A tyrosine on a β-strand of Streptomyces coenzyme PQQ synthesis protein D lay at the centre of the site, where all three CDRs of a 123-residue nanobody converged on it. All structures and binding outcomes described here were predicted in silico, and none was measured.

Target sequence: MKLRNRKHLVVTDTDYGAVLLDTKSGQYWQLNPPGAVIVRTLLDGEGPDEAIRRVTDRFDVETERATTDVHALIEAMRSAGVVEK

Starting nanobody: DVQLVESGGGLVQPGGSLRLSCAASGFTISGYIMSWFRQAPGKEREFIGAIDWNGEWTYYADSEKGRFTISRDNSKNTLYLQMNSLRPEDTAVYYCAARRNRNDNSEVKPAYWGQGTLVTVSS

Co-folded model of the target and the binder:
Amino acid sequence: MKLRNRKHLVVTDTDYGAVLLDTKSGQYWQLNPPGAVIVRTLLDGEGPDEAIRRVTDRFDVETERATTDVHALIEAMRSAGVVEK
Amino acid sequence: DVQLVESGGGLVQPGGSLRLSCAASGFTISGYIMSWFRQAPGKEREFIGAIDWNGEWTYYADSEKGRFTISRDNSKNTLYLQMNSLRPEDTAVYYCAARRNRNDNSEVKPAYWGQGTLVTVSS
């Protein structure tokens, strides 16, 4: 899975999770702490399976819930043009 | 009645500086992520930068190379853009925008836009 124009994507940690910003388009995403883990995993070049594993390692969530959340976030990012086809 | 009104635009020589203001009325900017955009004639609207609701974090487009500074004064309900080392390529209408804060892993799109202020950089 590839993030579109990764060199323009910046993730900044905040008190509430993180912000994902496309510095070219100005697309701005407010992420909660699990969402921050997901996005940083994808930026590391890993796929959805690794994102699911990191979320379940870091948070008290079931794998089924993490799977749903990871895929939902990826699909939202794809619809917004942040993720390549 | 919600409004964002930009001001401070005008004609400036290359290498000069200009400070834009964006005054909000009808709402308080303290709960909003504020952004600056610009649009040059014949071009698509371009992102300049954003600042979070308390001013702790600022974000800039790659193209700015540290020439522009975004700030906010919540007590005056006003957003600012300080532009230095201006170039003819900076000629554009400059817009501010307010984005409602959401904490749900979603894209936060501008809810309110200003009408714009023209900046012309020319000899």
């Amino acid at each position: 899975m590839k993030l579109r124009n990764r060199k323009h994507l910046v993730v900044t940690d905040t008190d509430y999770g993180a912000v994902l910003l496309d510095t070219k388009s100005g697309q701005y995403w407010q992420l909660n702490p699990p969402g921050a883990v997901i996005v940083r995993t994808l930026l590391d070049g890993e796929g959805p399976d690794e994102a699911i594993r990191r979320v379940t390692d870091r948070f008290d969530v079931e794998t089924e819930r993490a799977t749903t959340d990871v895929h939902a976030l990826i699909e939202a990012m794809r619809s917004a043009g942040v993720v390549e086809k | 009645d919600v409004q964002l009104v930009e001001s401070g635009g005008g004609l400036v020589q290359p290498g000069g500086s200009l400070r834009l203001s964006c005054a909000a009325s009808g709402f308080t900017i303290s709960g909003y992520i504020m952004s600056w955009f610009r649009q040059a004639p014949g071009k698509e609207r371009e992102f300049i930068g954003a600042i979070d609701w308390n001013g702790e974090w600022t974000y800039y487009a790659d193209s700015e190379k540290g020439r522009f500074t975004i700030s906010r004064d919540n007590s005056k309900n006003t957003l600012y853009l300080q532009m230095n080392s201006l170039r003819p390529e900076d000629t554009a209408v400059y817009y501010c925008a307010a984005r409602r804060n959401r904490n749900d892993n979603s894209e936060v799109k501008p809810a309110y836009w200003g009408q714009g202020t023209l900046v012309t950089v020319s000899s």

Residues were numbered sequentially along each chain, without an antibody numbering scheme. The tyrosine, target Y28, was surrounded by binder I33, A50, Y59, R99 and V108. CDR3 ran alongside target Q27–N32, while CDR2 covered the neighbouring T12–L21 segment. Each mutant was built from and compared with the current lead, initially the starting nanobody.

N105Y replaced a CDR3 asparagine that made a backbone hydrogen bond with target Q30, touched L31 and hydrogen-bonded to both the side chain and backbone of N32. When introduced into this binder, it was predicted to impair binding severely. The mutant could not be placed reliably on the target. A large ring probably could not reproduce the short-range polar contacts of the amide.

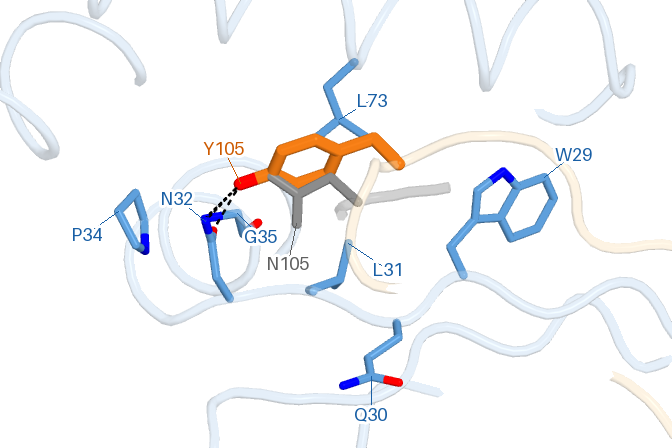
N105Y, with the old side chain in gray, the new one in orange and target residues, including Q30, L31 and N32, in blue. Here and below, any dashes link polar atoms that lie close in one sampled model; the text follows the consensus of the predictions, so the two can differ.

E107F altered a CDR3 glutamate that hydrogen-bonded to target Q27 and lay against Q27 and W29. For predicted binding, it was inconsequential, and the lead was kept. The phenylalanine touched Q27, W29 and the helix residue A80 but made no hydrogen bond. Added nonpolar contact may have offset that loss, although the binder also sat differently on the target, which complicated the comparison.

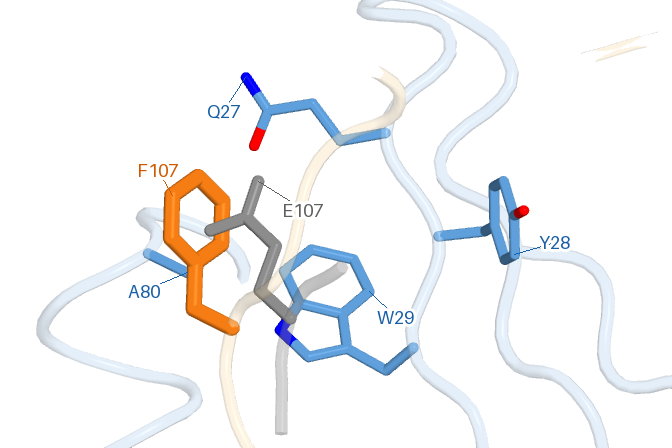
E107F beside target Q27, W29 and A80.

E107Y put tyrosine in place of the same glutamate next to target Q27 and W29. Its computed effect on binding, judged against the current lead, was a reduction. No dependable arrangement of the complex emerged, so contacts could not explain why tyrosine fared worse than phenylalanine.

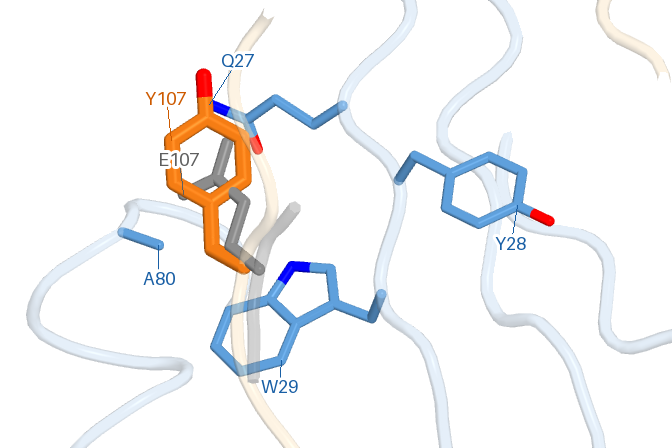
E107Y with target Q27, Y28, W29 and A80.

Y59W enlarged a CDR2 aromatic residue that rested on target T12, V19, L21 and Y28. Relative to the current lead, predicted binding improved, and the mutation was carried forward. The tryptophan kept those partners and added a hydrogen bond to T12. Elsewhere, binder W57 reached target D13 and binder N101 hydrogen-bonded to Q30, while binder A50 lost contact with Y28. The indole appeared to suit this largely nonpolar patch of strands by offering a broad face together with an NH donor.

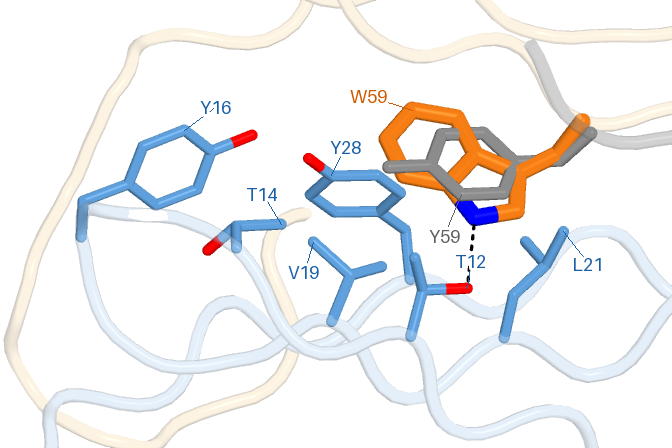
Y59W against target T12, V19, L21 and Y28.

E56R reversed the charge of a CDR2 glutamate lying close to the similarly acidic target D15. After this mutation, the binder was expected to bind as before, and the lead was unchanged. The arginine did form a salt bridge with D15. Ion pairs on loops often yield little, because water competes for both charges and a long side chain must give up mobility, and that may have applied here.

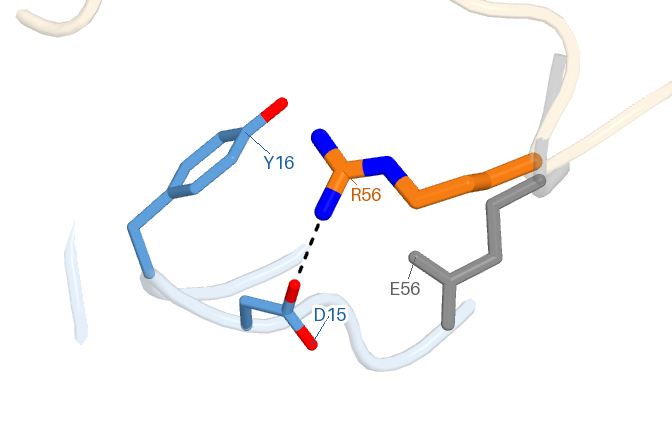
E56R near target D15 and Y16.

W57F reduced the size of a CDR2 ring that contacted target T12, D13 and T14. Modelled affinity improved over the current lead, and this mutant took its place. The phenylalanine stayed on T12 and T14 but no longer reached D13. A smaller ring may have fitted the two threonines more comfortably, though the contacts alone did not account for the gain.

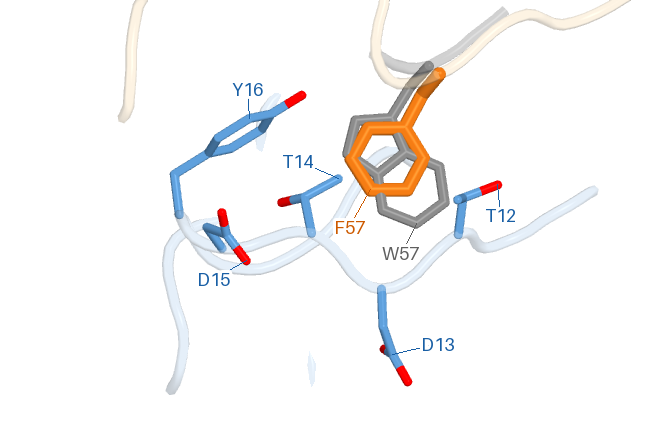
W57F alongside target T12, D13 and T14.

E56R was then tested in the lead carrying W57F/Y59W, where the glutamate still lay near target D15. Introduced into this binder, it had essentially no predicted effect on binding and was not kept. The salt bridge to D15 formed again, suggesting that turning this repulsion into an attraction was insufficient by itself.

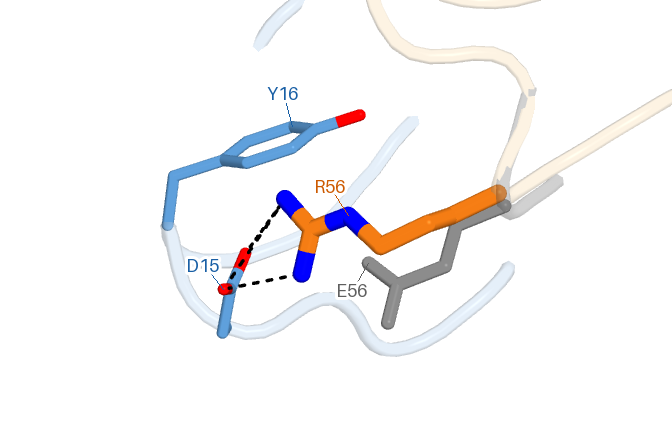
E56R with target D15 and Y16.

V108G removed the side chain of a CDR3 valine that both leaned on target Y28 and paired with its backbone. For binding to the target, it was predicted to be harmful. The backbone hydrogen bond survived, but the side-chain contact disappeared. Binder W53 and E107 also lost their packing against target Q30 and Q27, respectively, and binder N103 lost a hydrogen bond to the N32 backbone. Valine favors an extended conformation, so glycine probably loosened the loop as well as uncovering part of Y28.

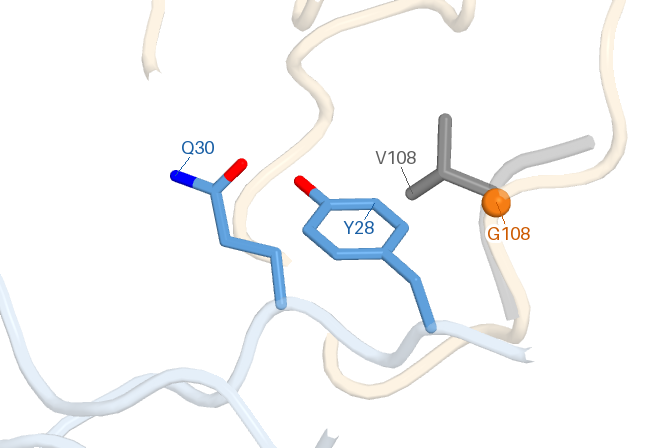
V108G next to target Y28 and Q30.

I33M/F57T changed both the CDR1 isoleucine touching target Y28 and the CDR2 phenylalanine on T12 and T14. The effect, judged against the current lead, was a reduction in predicted binding. The methionine still met Y28, the threonine reached only T12, and binder W59 lost contact with Y28. Reduced coverage of T14 or disturbed packing around Y28 could have been responsible, but neither mutation was tested alone.

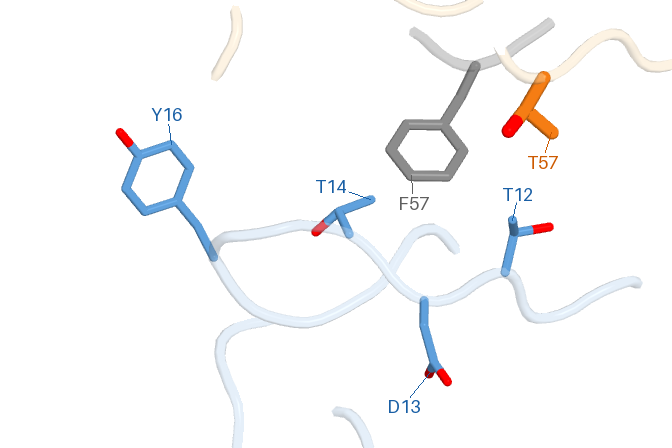
F57T, from I33M/F57T, with target T12 and T14.

R99M replaced a CDR3 arginine that hydrogen-bonded to the backbone of target G26 and lay along Y28. Relative to the current lead, computed binding deteriorated sharply. Methionine preserved the Y28 contact but could not donate the hydrogen bond. The surroundings also shifted: among other changes, binder S35 and D62 gained hydrogen bonds to target Y28 and T23, while binder W59 and F47 lost contact with those respective residues. The arginine's link to G26 therefore seemed to be an anchor that nonpolar contact could not replace.

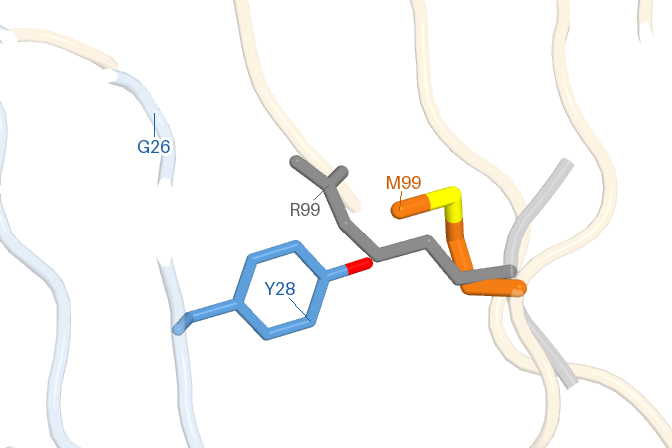
R99M beside target G26 and Y28.

I33Y introduced an aromatic ring at the CDR1 position adjoining target Y28. After this mutation, the binder was expected to bind more loosely. The tyrosine touched Y28, but binder W59 no longer did, and binder W53 lost contact with target Q30. W59 had also left Y28 in the mutant containing I33M, which suggested that the compact isoleucine best left room for its neighbours.

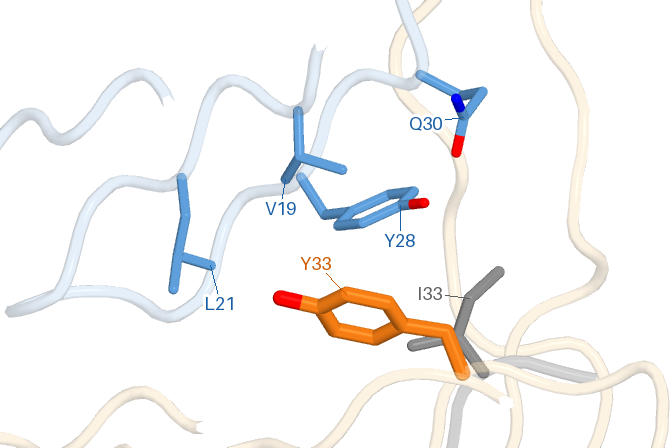
I33Y among target V19, L21, Y28 and Q30.

E56R/N101I combined the charge reversal near target D15 with replacement of a CDR3 asparagine that by then only grazed Q30. Predicted affinity improved over the current lead, and both mutations were carried forward. The arginine formed its salt bridge with D15, whereas the isoleucine had no persistent contact with the target. Binder N105 gained contact with target L73, while binder W53 drew away from Q30 and binder N103 from N32. Because E56R alone had been neutral in the same lead, the gain presumably required N101I, by itself or with the arginine, perhaps through a change in CDR3 shape.

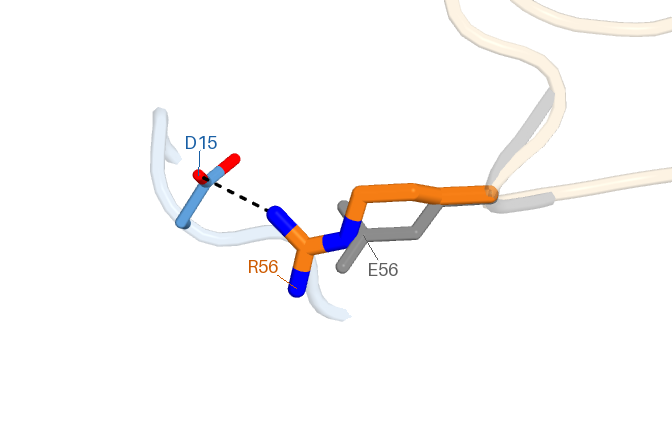
E56R, from E56R/N101I, with target D15.

N103T altered a CDR3 asparagine that made only glancing contact with target Q30 and N32. When introduced into this binder, it left predicted binding about the same and was not adopted. The threonine merely brushed N32, consistent with a peripheral position where one small polar residue could stand in for another.

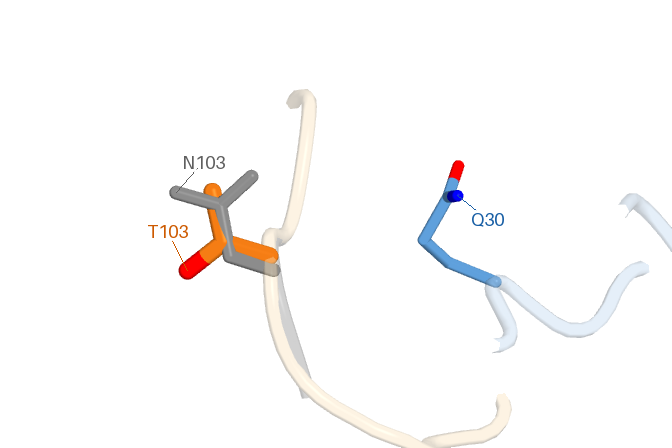
N103T near target Q30.

E107H placed histidine at the CDR3 position where glutamate hydrogen-bonded to target Q27 and rested against Q27 and W29. For modelled binding, it was very harmful. The histidine kept a hydrogen bond to Q27 and touched W29 and A80, but no longer lay against Q27. Glutamate and the tolerated phenylalanine both had that packing, so it may have mattered, although phenylalanine was tested in an earlier lead and the contacts did not explain so large a drop.

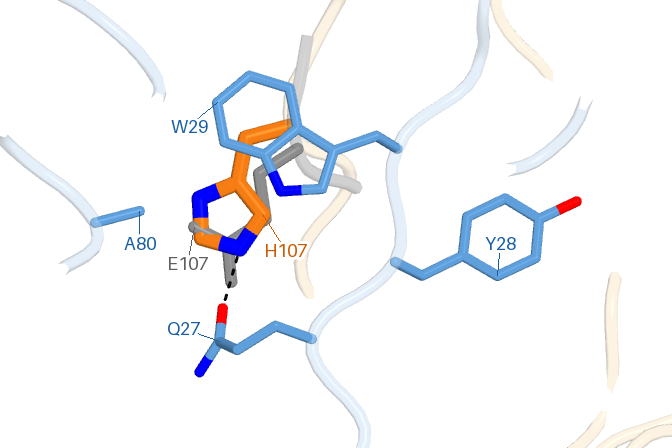
E107H beside target Q27, W29 and A80.

D52I/V108W changed a CDR2 aspartate at the fringe of target Y16 together with the CDR3 valine paired with Y28. The predicted effect, judged against the current lead, was a large reduction in binding. The binder's position on the target could no longer be assigned with confidence. Tryptophan may have been too bulky for a site where the two backbones met, but a contribution from D52I could not be excluded.

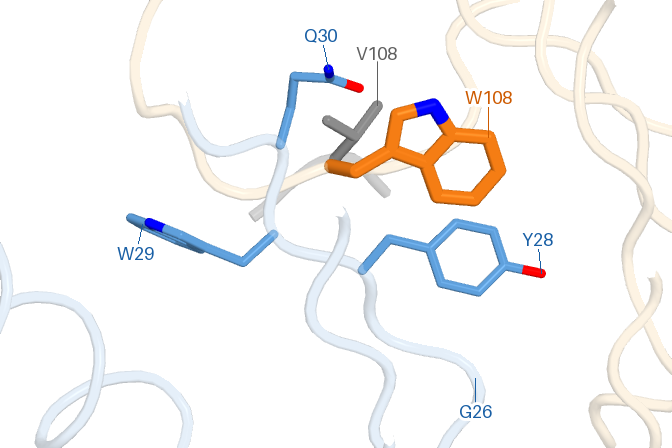
V108W, from D52I/V108W, with target G26, Y28, W29 and Q30.

N105W replaced the CDR3 asparagine that, in this lead, hydrogen-bonded to the side chain and backbone of target N32 and touched L73. Relative to the current lead, predicted binding deteriorated greatly. The tryptophan contacted L31, A72 and L73 but made no hydrogen bonds to N32, and binder E107 lost its packing against target Q27. Together with N105Y, this suggested that aromatic bulk could not substitute for the amide's hydrogen bonds.

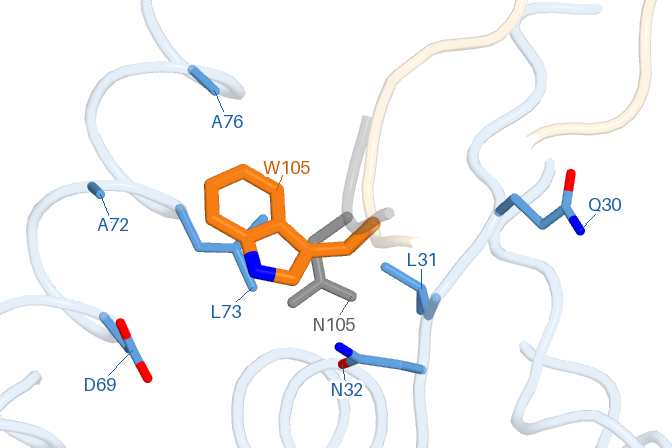
N105W among target L31, N32, A72 and L73.

The best design of the series was E56R/W57F/Y59W/N101I. It ranked far above the starting nanobody in predicted binding, and its interface was modelled with moderate confidence.

Final sequence: DVQLVESGGGLVQPGGSLRLSCAASGFTISGYIMSWFRQAPGKEREFIGAIDWNGRFTWYADSEKGRFTISRDNSKNTLYLQMNSLRPEDTAVYYCAARRIRNDNSEVKPAYWGQGTLVTVSS

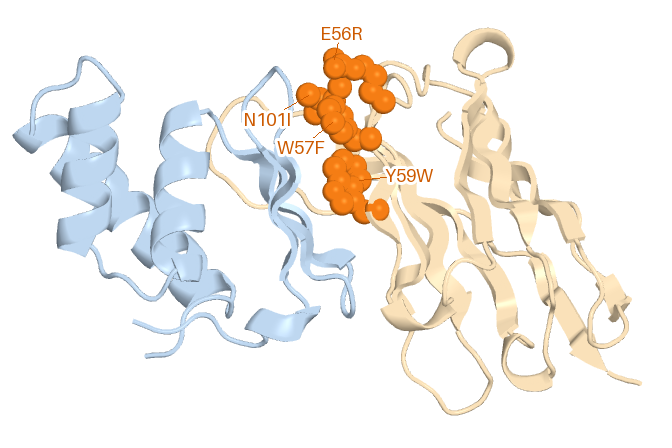
The final complex, with the target in pale blue, the binder in pale orange and side chains differing from the start as orange spheres.

Overall, the predictions favored a binder that enclosed target Y28 without crowding it and hydrogen-bonded along the adjoining backbone. In the binder, this meant branched aliphatic residues at 33 and 108, arginine at 99 to reach target G26, and asparagine at 105 to engage N32, with binder S106 and V108 pairing with the target strand. Glutamate at binder position 107, against target Q27 and W29, was not bettered by any ring tried. In CDR2, the preferred residues were tryptophan at 59, over target T12, V19, L21 and Y28, and phenylalanine at 57, on T12 and T14. Arginine at 56, opposite target D15, was favored only in the company of isoleucine at 101. The predictions disfavored large aromatics at binder position 105, tyrosine at 33, tyrosine or histidine at 107, methionine at 99 and glycine at 108.